Engineer: The target is a polymerase nucleotidyl transferase domain-containing protein, possibly just one domain of it.

Target sequence: MLKEPYATLLNKMVKILEEEFGDDLVSVVLYGSVARGDNRRDSDVDLLVVIKGLPKDSMLKRIRLFETKVEDRLGLEELWSKGYYISLSPVLKTPEEAEKFSPLYLDMVYDAIILYDKDLFFTRILQKLRERLEELGAERVKMGKRWYWVLKKGSKFGETVEL

Starting minibinder: MLLRIIKRLAKQIFAMQGEVEARPILAEDDDYIFEEAVELIATHPESYSDEDIEFFNENKDVWRNR

Predicted complex (target, then binder):
Amino acid sequence: MLKEPYATLLNKMVKILEEEFGDDLVSVVLYGSVARGDNRRDSDVDLLVVIKGLPKDSMLKRIRLFETKVEDRLGLEELWSKGYYISLSPVLKTPEEAEKFSPLYLDMVYDAIILYDKDLFFTRILQKLRERLEELGAERVKMGKRWYWVLKKGSKFGETVEL
Amino acid sequence: MLLRIIKRLAKQIFAMQGEVEARPILAEDDDYIFEEAVELIATHPESYSDEDIEFFNENKDVWRNR
């Protein structure tokens, strides 16, 4: 279960996303420290948002779209005044882009909370990735309080690994 | 804030790559993500818009000096 104020904030965010994008909204995925529950009050809220029809010619346009259509409507200033220095850290993809592997998904495989998922779209992507990581013998290795991945047993450093 | 936009752009660039080398991947490390984005722009500039490249190159020292 998500802790407050994150549960209320993220429920509000999903409702805004549904209002703004309607049937084009495909998935909303929370990952990182907030999803794990080991976050600080100033931790980023790490998000993947999958939306049909996003601008493909500029990632800055996607960032601006999220800021103006979603983030500005969340009332984050009230949370800041209460000592929750919340900053959202979104990645926005089209469904076609989301189907291709991303190193970002490695943080999601065990810890993600899927807040919205049309037809289990992203659930299935993560399930296939988890299976592939098991085939490769991939391991998540703790380095202090951070994690890194070693993707393939027996591979040489710098060798391309297909996921 | 400028740092927030730099961070979001780097993360977006990083998130769009599809190939992974057999080496440690620090997918939650902001500096790792940032430096991967620098490399991706340098080696595959055709994959990114002029607007994204210009913004990133103009502001990467702001991030590195933070």

Analyst: All structures and binding outcomes here are computed, and none is measured.

Engineer: The first step is Ala27Pro, in the binder's loop. The alanine only grazes the target's Pro103 and Asp107.

Analyst: It ranks about level, so the starting design remains the incumbent, which each step builds on and is compared with. Proline rests against target Asp107, to no evident benefit.

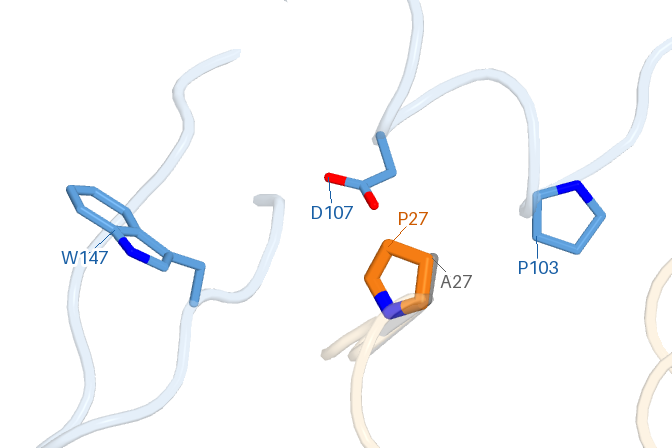
Ala27Pro near target Pro103, Asp107 and Trp147, with the old side chain gray, the new one orange and target residues blue. Throughout, dashed lines are the polar contacts of just the one model drawn; the text goes by what most predictions agree on, which may be fewer bonds.

Engineer: What about Lys7Asn/Gln12Tyr/Gln17Tyr/Asp52Val? On the target, Lys7 pairs with Asp44, Gln12 touches Met59, Val91 and Leu92, Gln17 meets Pro103, and Asp52 hydrogen-bonds to Ser58 and the Met59 and Leu60 backbone.

Analyst: A large predicted loss. Both tyrosines reach Met59, but the Asp44 salt bridge goes and Val52 holds nothing steadily. Losing those polar anchors may outweigh the added packing.

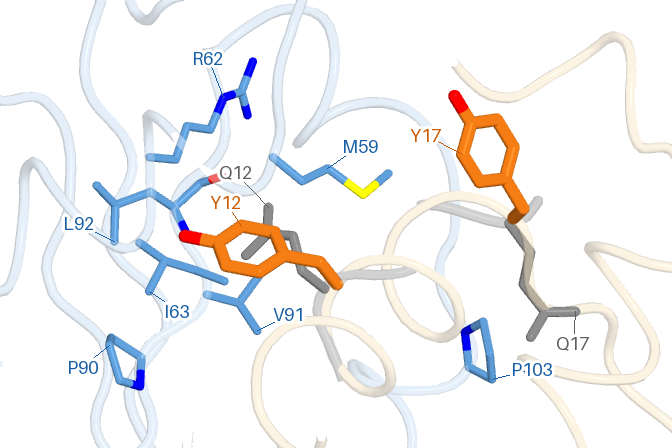
Gln12Tyr/Gln17Tyr with target Met59, Arg62, Ile63, Val91 and Pro103.

Engineer: Next is Arg8Tyr/Lys11Gln/Gln12Trp/Ala22Asn. Arg8 pairs with target Glu67 and Glu71, Lys11 with Asp46, while Gln12 bonds to Leu92's backbone and Ala22 to Glu159's.

Analyst: It ranks far worse. Asn22 adds hydrogen bonds, but those salt bridges and the Leu92 bond disappear, perhaps too much to lose together.

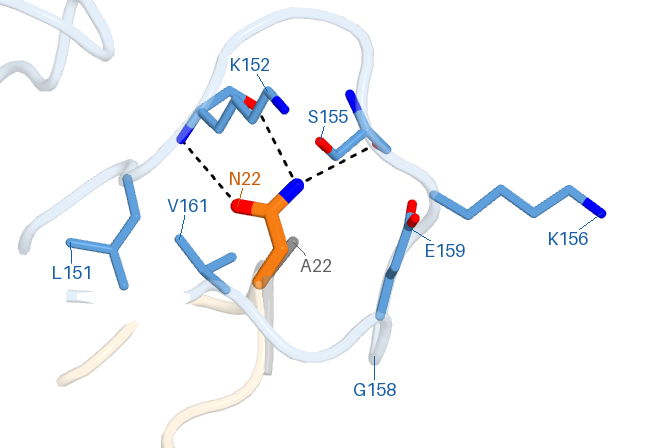
Ala22Asn with target Lys152, Ser155, Gly158 and Glu159.

Engineer: And Arg8Pro/Leu9Phe/Ala15Tyr/Leu26Phe? Besides Arg8's salt bridges, this affects Leu9 on target Leu60 and Ile63, Ala15 on Val91, and Leu26 on Met143.

Analyst: Far inferior by the score, with no reliable binding pose. Proline could disrupt the first helix and the rings could crowd the interface, but no single cause is isolated.

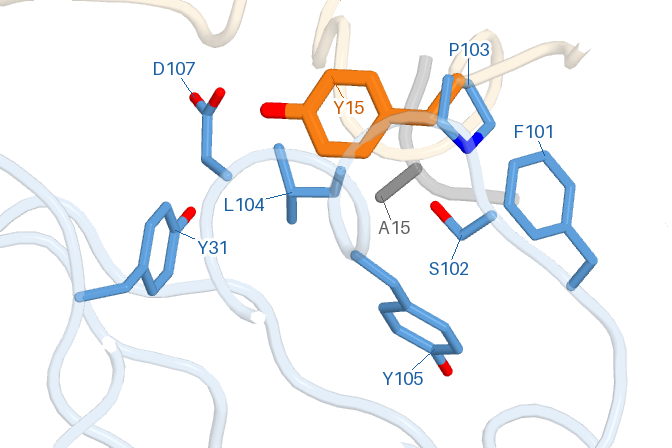
Ala15Tyr laid onto the earlier design's pose, near target Tyr31, Ser102 and Leu104.

Engineer: Glu51Trp changes a third-helix residue touching target Ser58, Leu60 and Arg64.

Analyst: The ranking hardly moves. Tryptophan only brushes Ser58 and Leu60, so the glutamate's hydrogen bond and salt bridge seem dispensable.

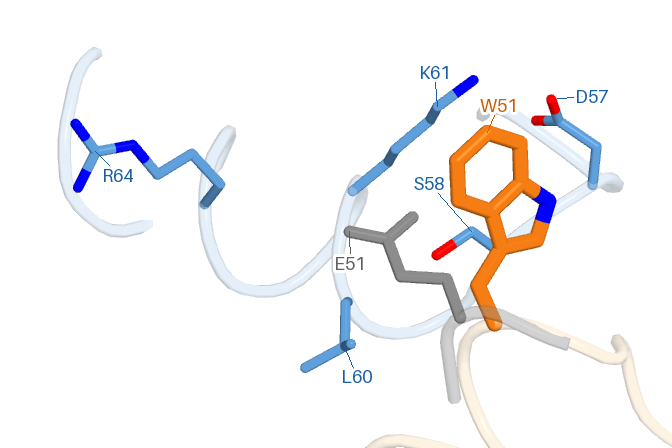
Glu51Trp with target Ser58, Leu60 and Arg64.

Engineer: How does Leu9Gln/Gln12Gly/Ile25Met/Asp29Met fare? Leu9 and Gln12 cover the target's Met59, Leu60 and Ile63 patch, Ile25 touches Leu106, and Asp29 pairs with Arg146.

Analyst: It is predicted to weaken binding greatly, and no dependable pose emerges. Glutamine may suit that greasy patch poorly, and glycine may loosen the helix.

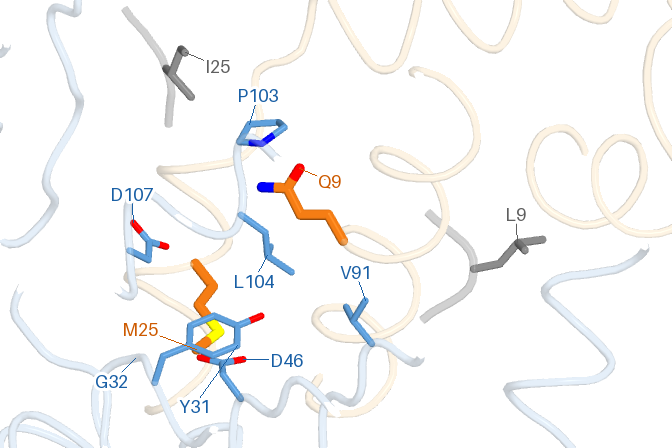
Ile25Met/Leu9Gln laid onto the earlier design's pose, with target Tyr31, Val91 and Leu104.

Engineer: Consider Lys11Asn/Ala22Thr/Ile25Lys/Glu51Lys. Their target partners include Asp46, Glu159, Leu106 and Arg64, respectively.

Analyst: Roughly a tie. Two salt bridges go and Lys25 sits near the like-charged Arg146, while Thr22 adds hydrogen bonds to Leu151, Ser155 and Lys156. The effects may cancel.

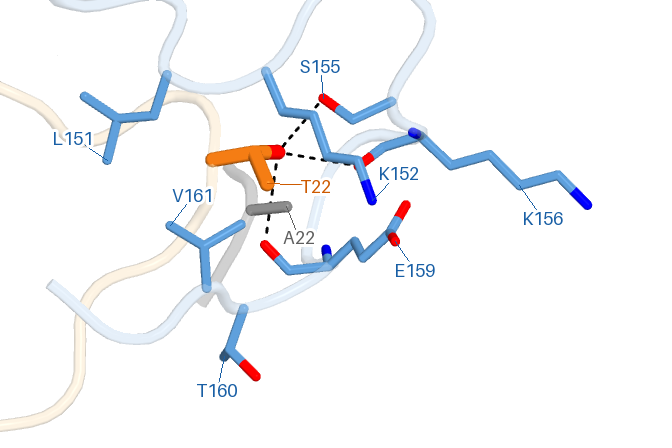
Ala22Thr with target Leu151, Ser155, Lys156 and Glu159.

Engineer: Ala22Val/Leu26Ile/Ala27Pro/Asp29Ile lies entirely in the loop. The old residues touch target Glu159, Met143, Asp107 (faintly) and Arg146, in that order.

Analyst: That ranks worse. Ile26 and Pro27 find no stable partner, and Ile29 touches Arg146 without a salt bridge. Binder Glu28 also loses target Arg36, suggesting a loop that sits less well.

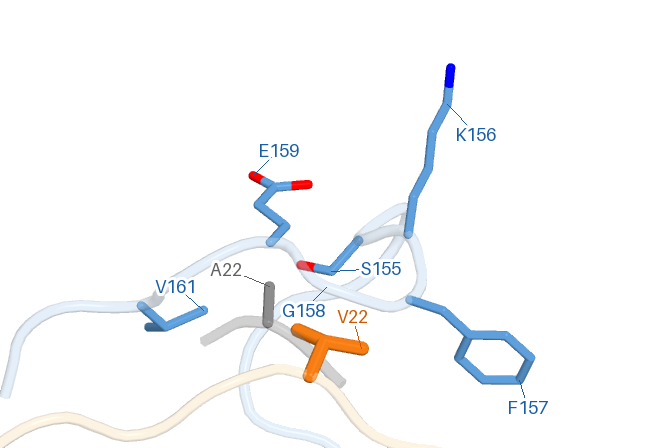
Ala22Val with target Ser155, Lys156, Gly158 and Glu159.

Engineer: What of Ala15Leu alone? The alanine lies against target Val91, its backbone bonding to Lys93 and Ser102.

Analyst: A predicted loss. Leucine reaches Leu104, but the backbone bonds vanish, and binder Phe14 and Gln17 come off target Pro103. The extra bulk probably pushes the helix out.

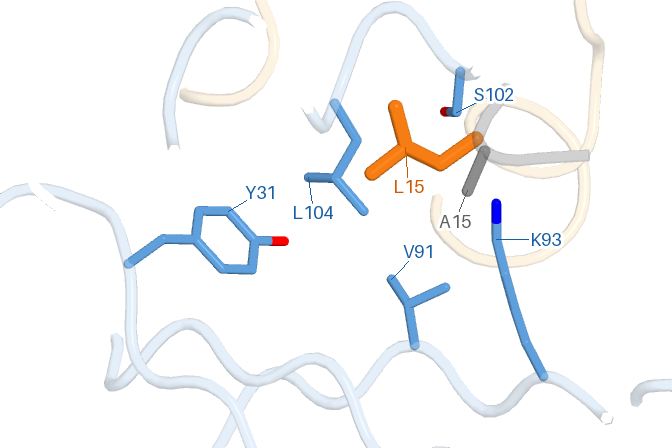
Ala15Leu with target Val91, Lys93, Ser102 and Leu104.

Engineer: Then Arg8Trp/Leu9Val/Gln12Asn/Leu26Ala, where the old residues meet target Glu67 and Glu71, Leu60 and Ile63, Met59 and Leu92, and Met143.

Analyst: No real change. Ala26 loses contact, but Val9 keeps its patch, Asn12 keeps the Leu92 bond, and Trp8 packs widely. Binder Arg4 takes over both glutamates, which may compensate for losing Arg8.

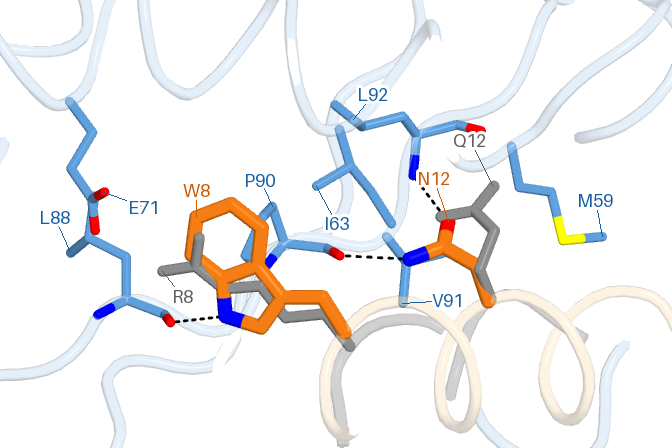
Arg8Trp/Gln12Asn with target Met59, Ile63, Glu71, Pro90 and Leu92.

Engineer: How about Leu9Lys/Ala22Leu/Arg23Lys/Ile25Leu? These positions contact target Leu60 and Ile63, Glu159, Phe157, and Leu106.

Analyst: It ranks much worse. Leu22 and Leu25 still pack, but both lysines scarcely reach the target. A charge at the hydrophobic patch is a plausible cause, though not an isolated one.

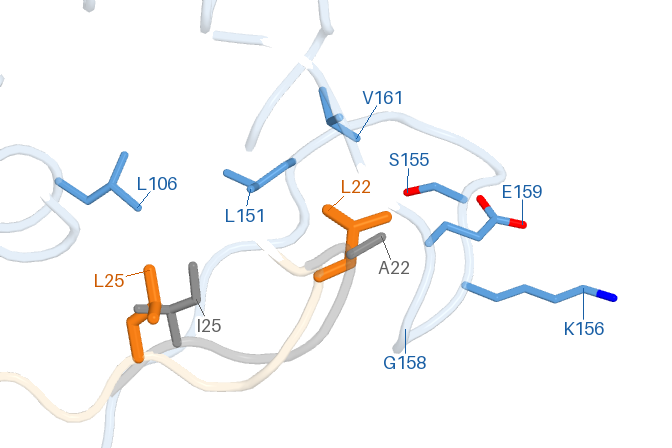
Ala22Leu/Ile25Leu with target Leu106, Leu151, Glu159 and Val161.

Engineer: Val20Leu enlarges a residue that rests on target Phe101 and Leu151 and pairs backbones with Val161.

Analyst: The two rank alike. Leucine keeps those contacts and adds Leu106 and Leu163, so there appears to be room, but little reward for filling it.

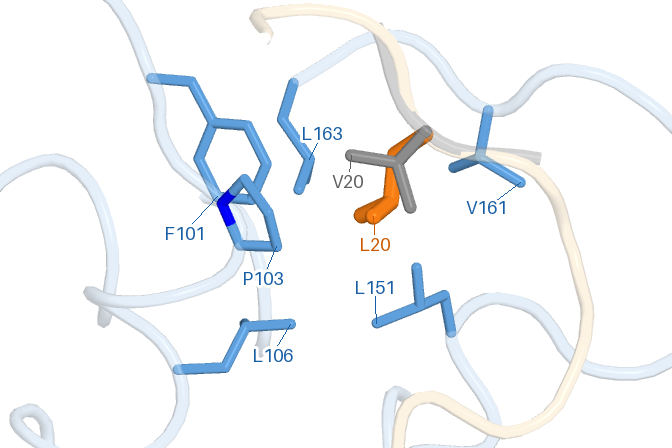
Val20Leu with target Phe101, Leu106, Leu151 and Leu163.

Engineer: Take Leu9Met/Met16Val/Glu21Phe/Asp52Arg. Leu9 and Asp52 both engage target Leu60, Met16 lies on Lys93 and Glu97, and Glu21 on Gly158.

Analyst: A steep predicted loss, without a trustworthy pose. Arginine cannot accept backbone hydrogen bonds as aspartate does, which may contribute.

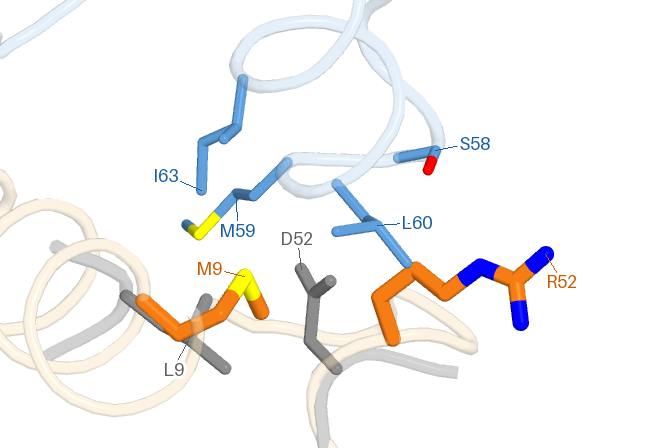
Leu9Met/Asp52Arg with target Ser58, Met59, Leu60 and Ile63.

Engineer: And Pro24Phe? The proline sits against target Tyr148.

Analyst: About even by the score. Phenylalanine contacts Pro103 and Leu106 and pairs backbones with Trp149, while other loop contacts fade, possibly an equal trade.

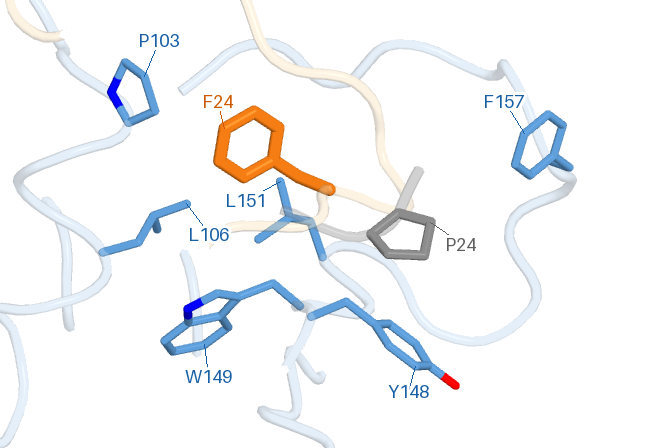
Pro24Phe with target Pro103, Leu106, Tyr148 and Trp149.

Engineer: Phe14Tyr adds a hydroxyl to the first-helix ring lying on target Pro103 and Leu104.

Analyst: It is superior by the score and becomes the incumbent. The ring keeps the same partners, and binder Ala27 gains a backbone bond to target Trp147. The contacts don't explain the hydroxyl's role.

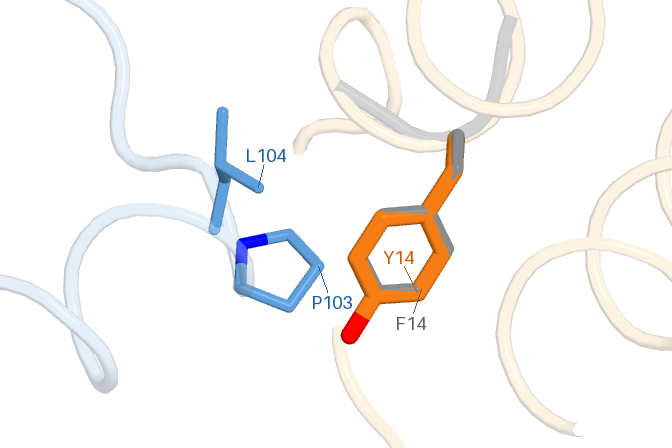
Phe14Tyr with target Pro103 and Leu104.

Engineer: Next, Arg4Gln/Glu21Lys/Leu26Ile/Glu28Leu. In this incumbent, Arg4, Glu21 and Leu26 only skim the target. Glu28 pairs with its Arg36 but lies near the acidic Asp107 and Asp111.

Analyst: This is predicted to strengthen binding, and all four swaps carry forward. Gln4 bonds to Ser87, Lys21 stays peripheral, and Leu28 meets Tyr31. Ile26 packs against Leu106, Asp107, Arg140, Trp147 and Trp149, pairing backbones with Trp147. Better packing and less charge repulsion probably help, though Ile26 found no partner in an earlier combination.

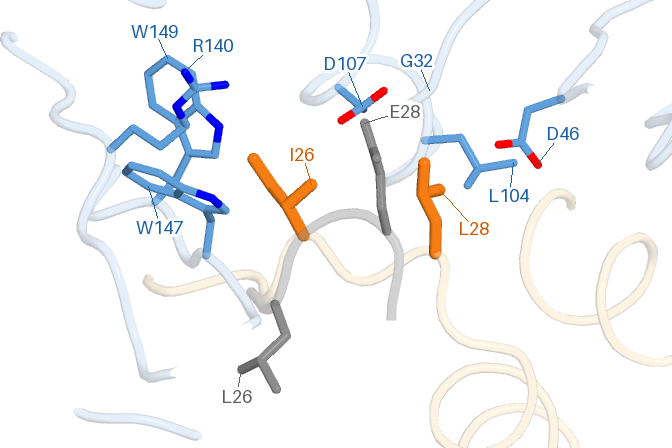
Leu26Ile/Glu28Leu with target Asp107, Arg140, Trp147 and Trp149.

Engineer: What does Asp52Phe do? The aspartate touches target Ser58 and accepts hydrogen bonds from the Met59 and Leu60 backbone.

Analyst: It ranks worse than the incumbent. Only packing on Met59 remains. Aspartate likely caps the exposed backbone amides at the start of that target helix, which phenylalanine cannot do.

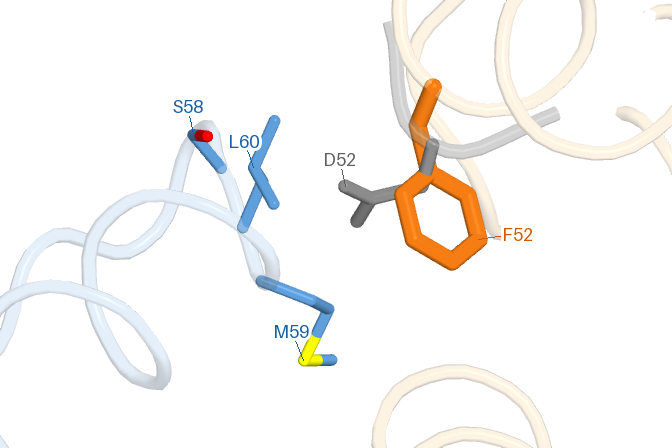
Asp52Phe with target Ser58, Met59 and Leu60.

Engineer: Ile5Leu alters a residue just brushing target Leu60, Ile63 and Glu67.

Analyst: There is no appreciable predicted difference. Leucine settles on Leu60 and Ile63, perhaps adding little where binder Leu9 already packs.

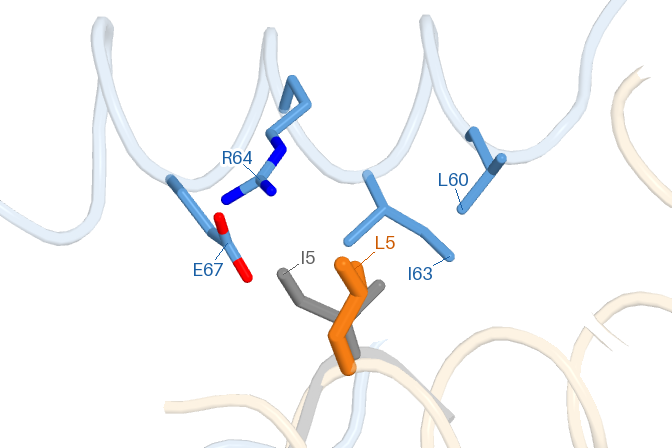
Ile5Leu with target Leu60, Ile63 and Glu67.

Engineer: And Leu2Ile? Leu2 has no lasting contact with the target.

Analyst: The ranking holds steady, as does the incumbent. Isoleucine makes no stable contact either, which presumably explains the tie.

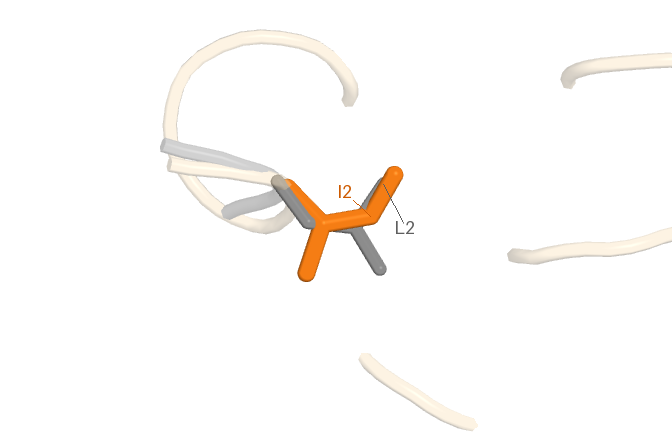
Leu2Ile, with no target residue close enough to draw.

Engineer: Which design comes out best overall?

Analyst: The one carrying Arg4Gln/Phe14Tyr/Glu21Lys/Leu26Ile/Glu28Leu. It ranks far better than the start, with a confidently predicted interface.

Final sequence: MLLQIIKRLAKQIYAMQGEVKARPIIALDDDYIFEEAVELIATHPESYSDEDIEFFNENKDVWRNR

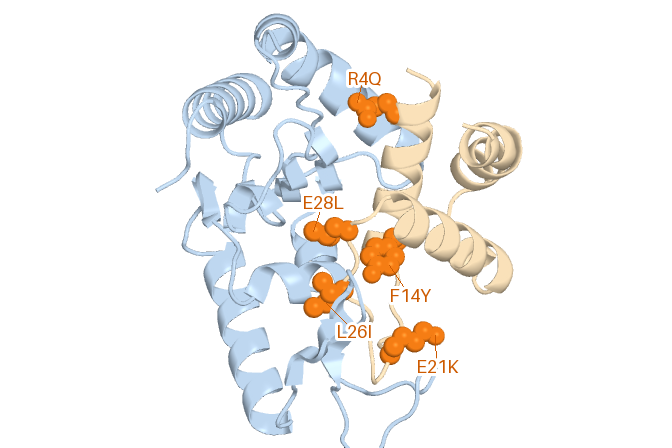
The final complex, with the target pale blue, the binder pale orange and side chains that differ from the start as orange spheres.

Engineer: So what does this target want from a binder?

Analyst: In the first helix, the predictions favor Tyr14 on target Pro103 and Leu104, and a small Ala15 that lets the backbone approach. Position 9 seems to suit leucine or valine against target Leu60 and Ile63, and position 12 an amide reaching Leu92, though that evidence comes from combined swaps. Binder Lys7, Arg8 and Lys11 complement the target's acids, with the latter two replaceable in some combinations.

In the loop, they favor backbone pairing from binder positions 20, 22, 24 and 26 to target Val161, Glu159, Trp149 and Trp147, with hydrophobic Ile26 and Leu28 as part of a joint change. In the third helix, they favor Asp52 against the target's Met59 and Leu60 backbone, whereas Glu51 can vary.

Avoid bulk at binder position 15 and a residue at 52 that cannot accept hydrogen bonds. Be wary of polar side chains at 9, proline within the first helix, and an acid near target Asp107. Extra contacts alone often bring no predicted gain.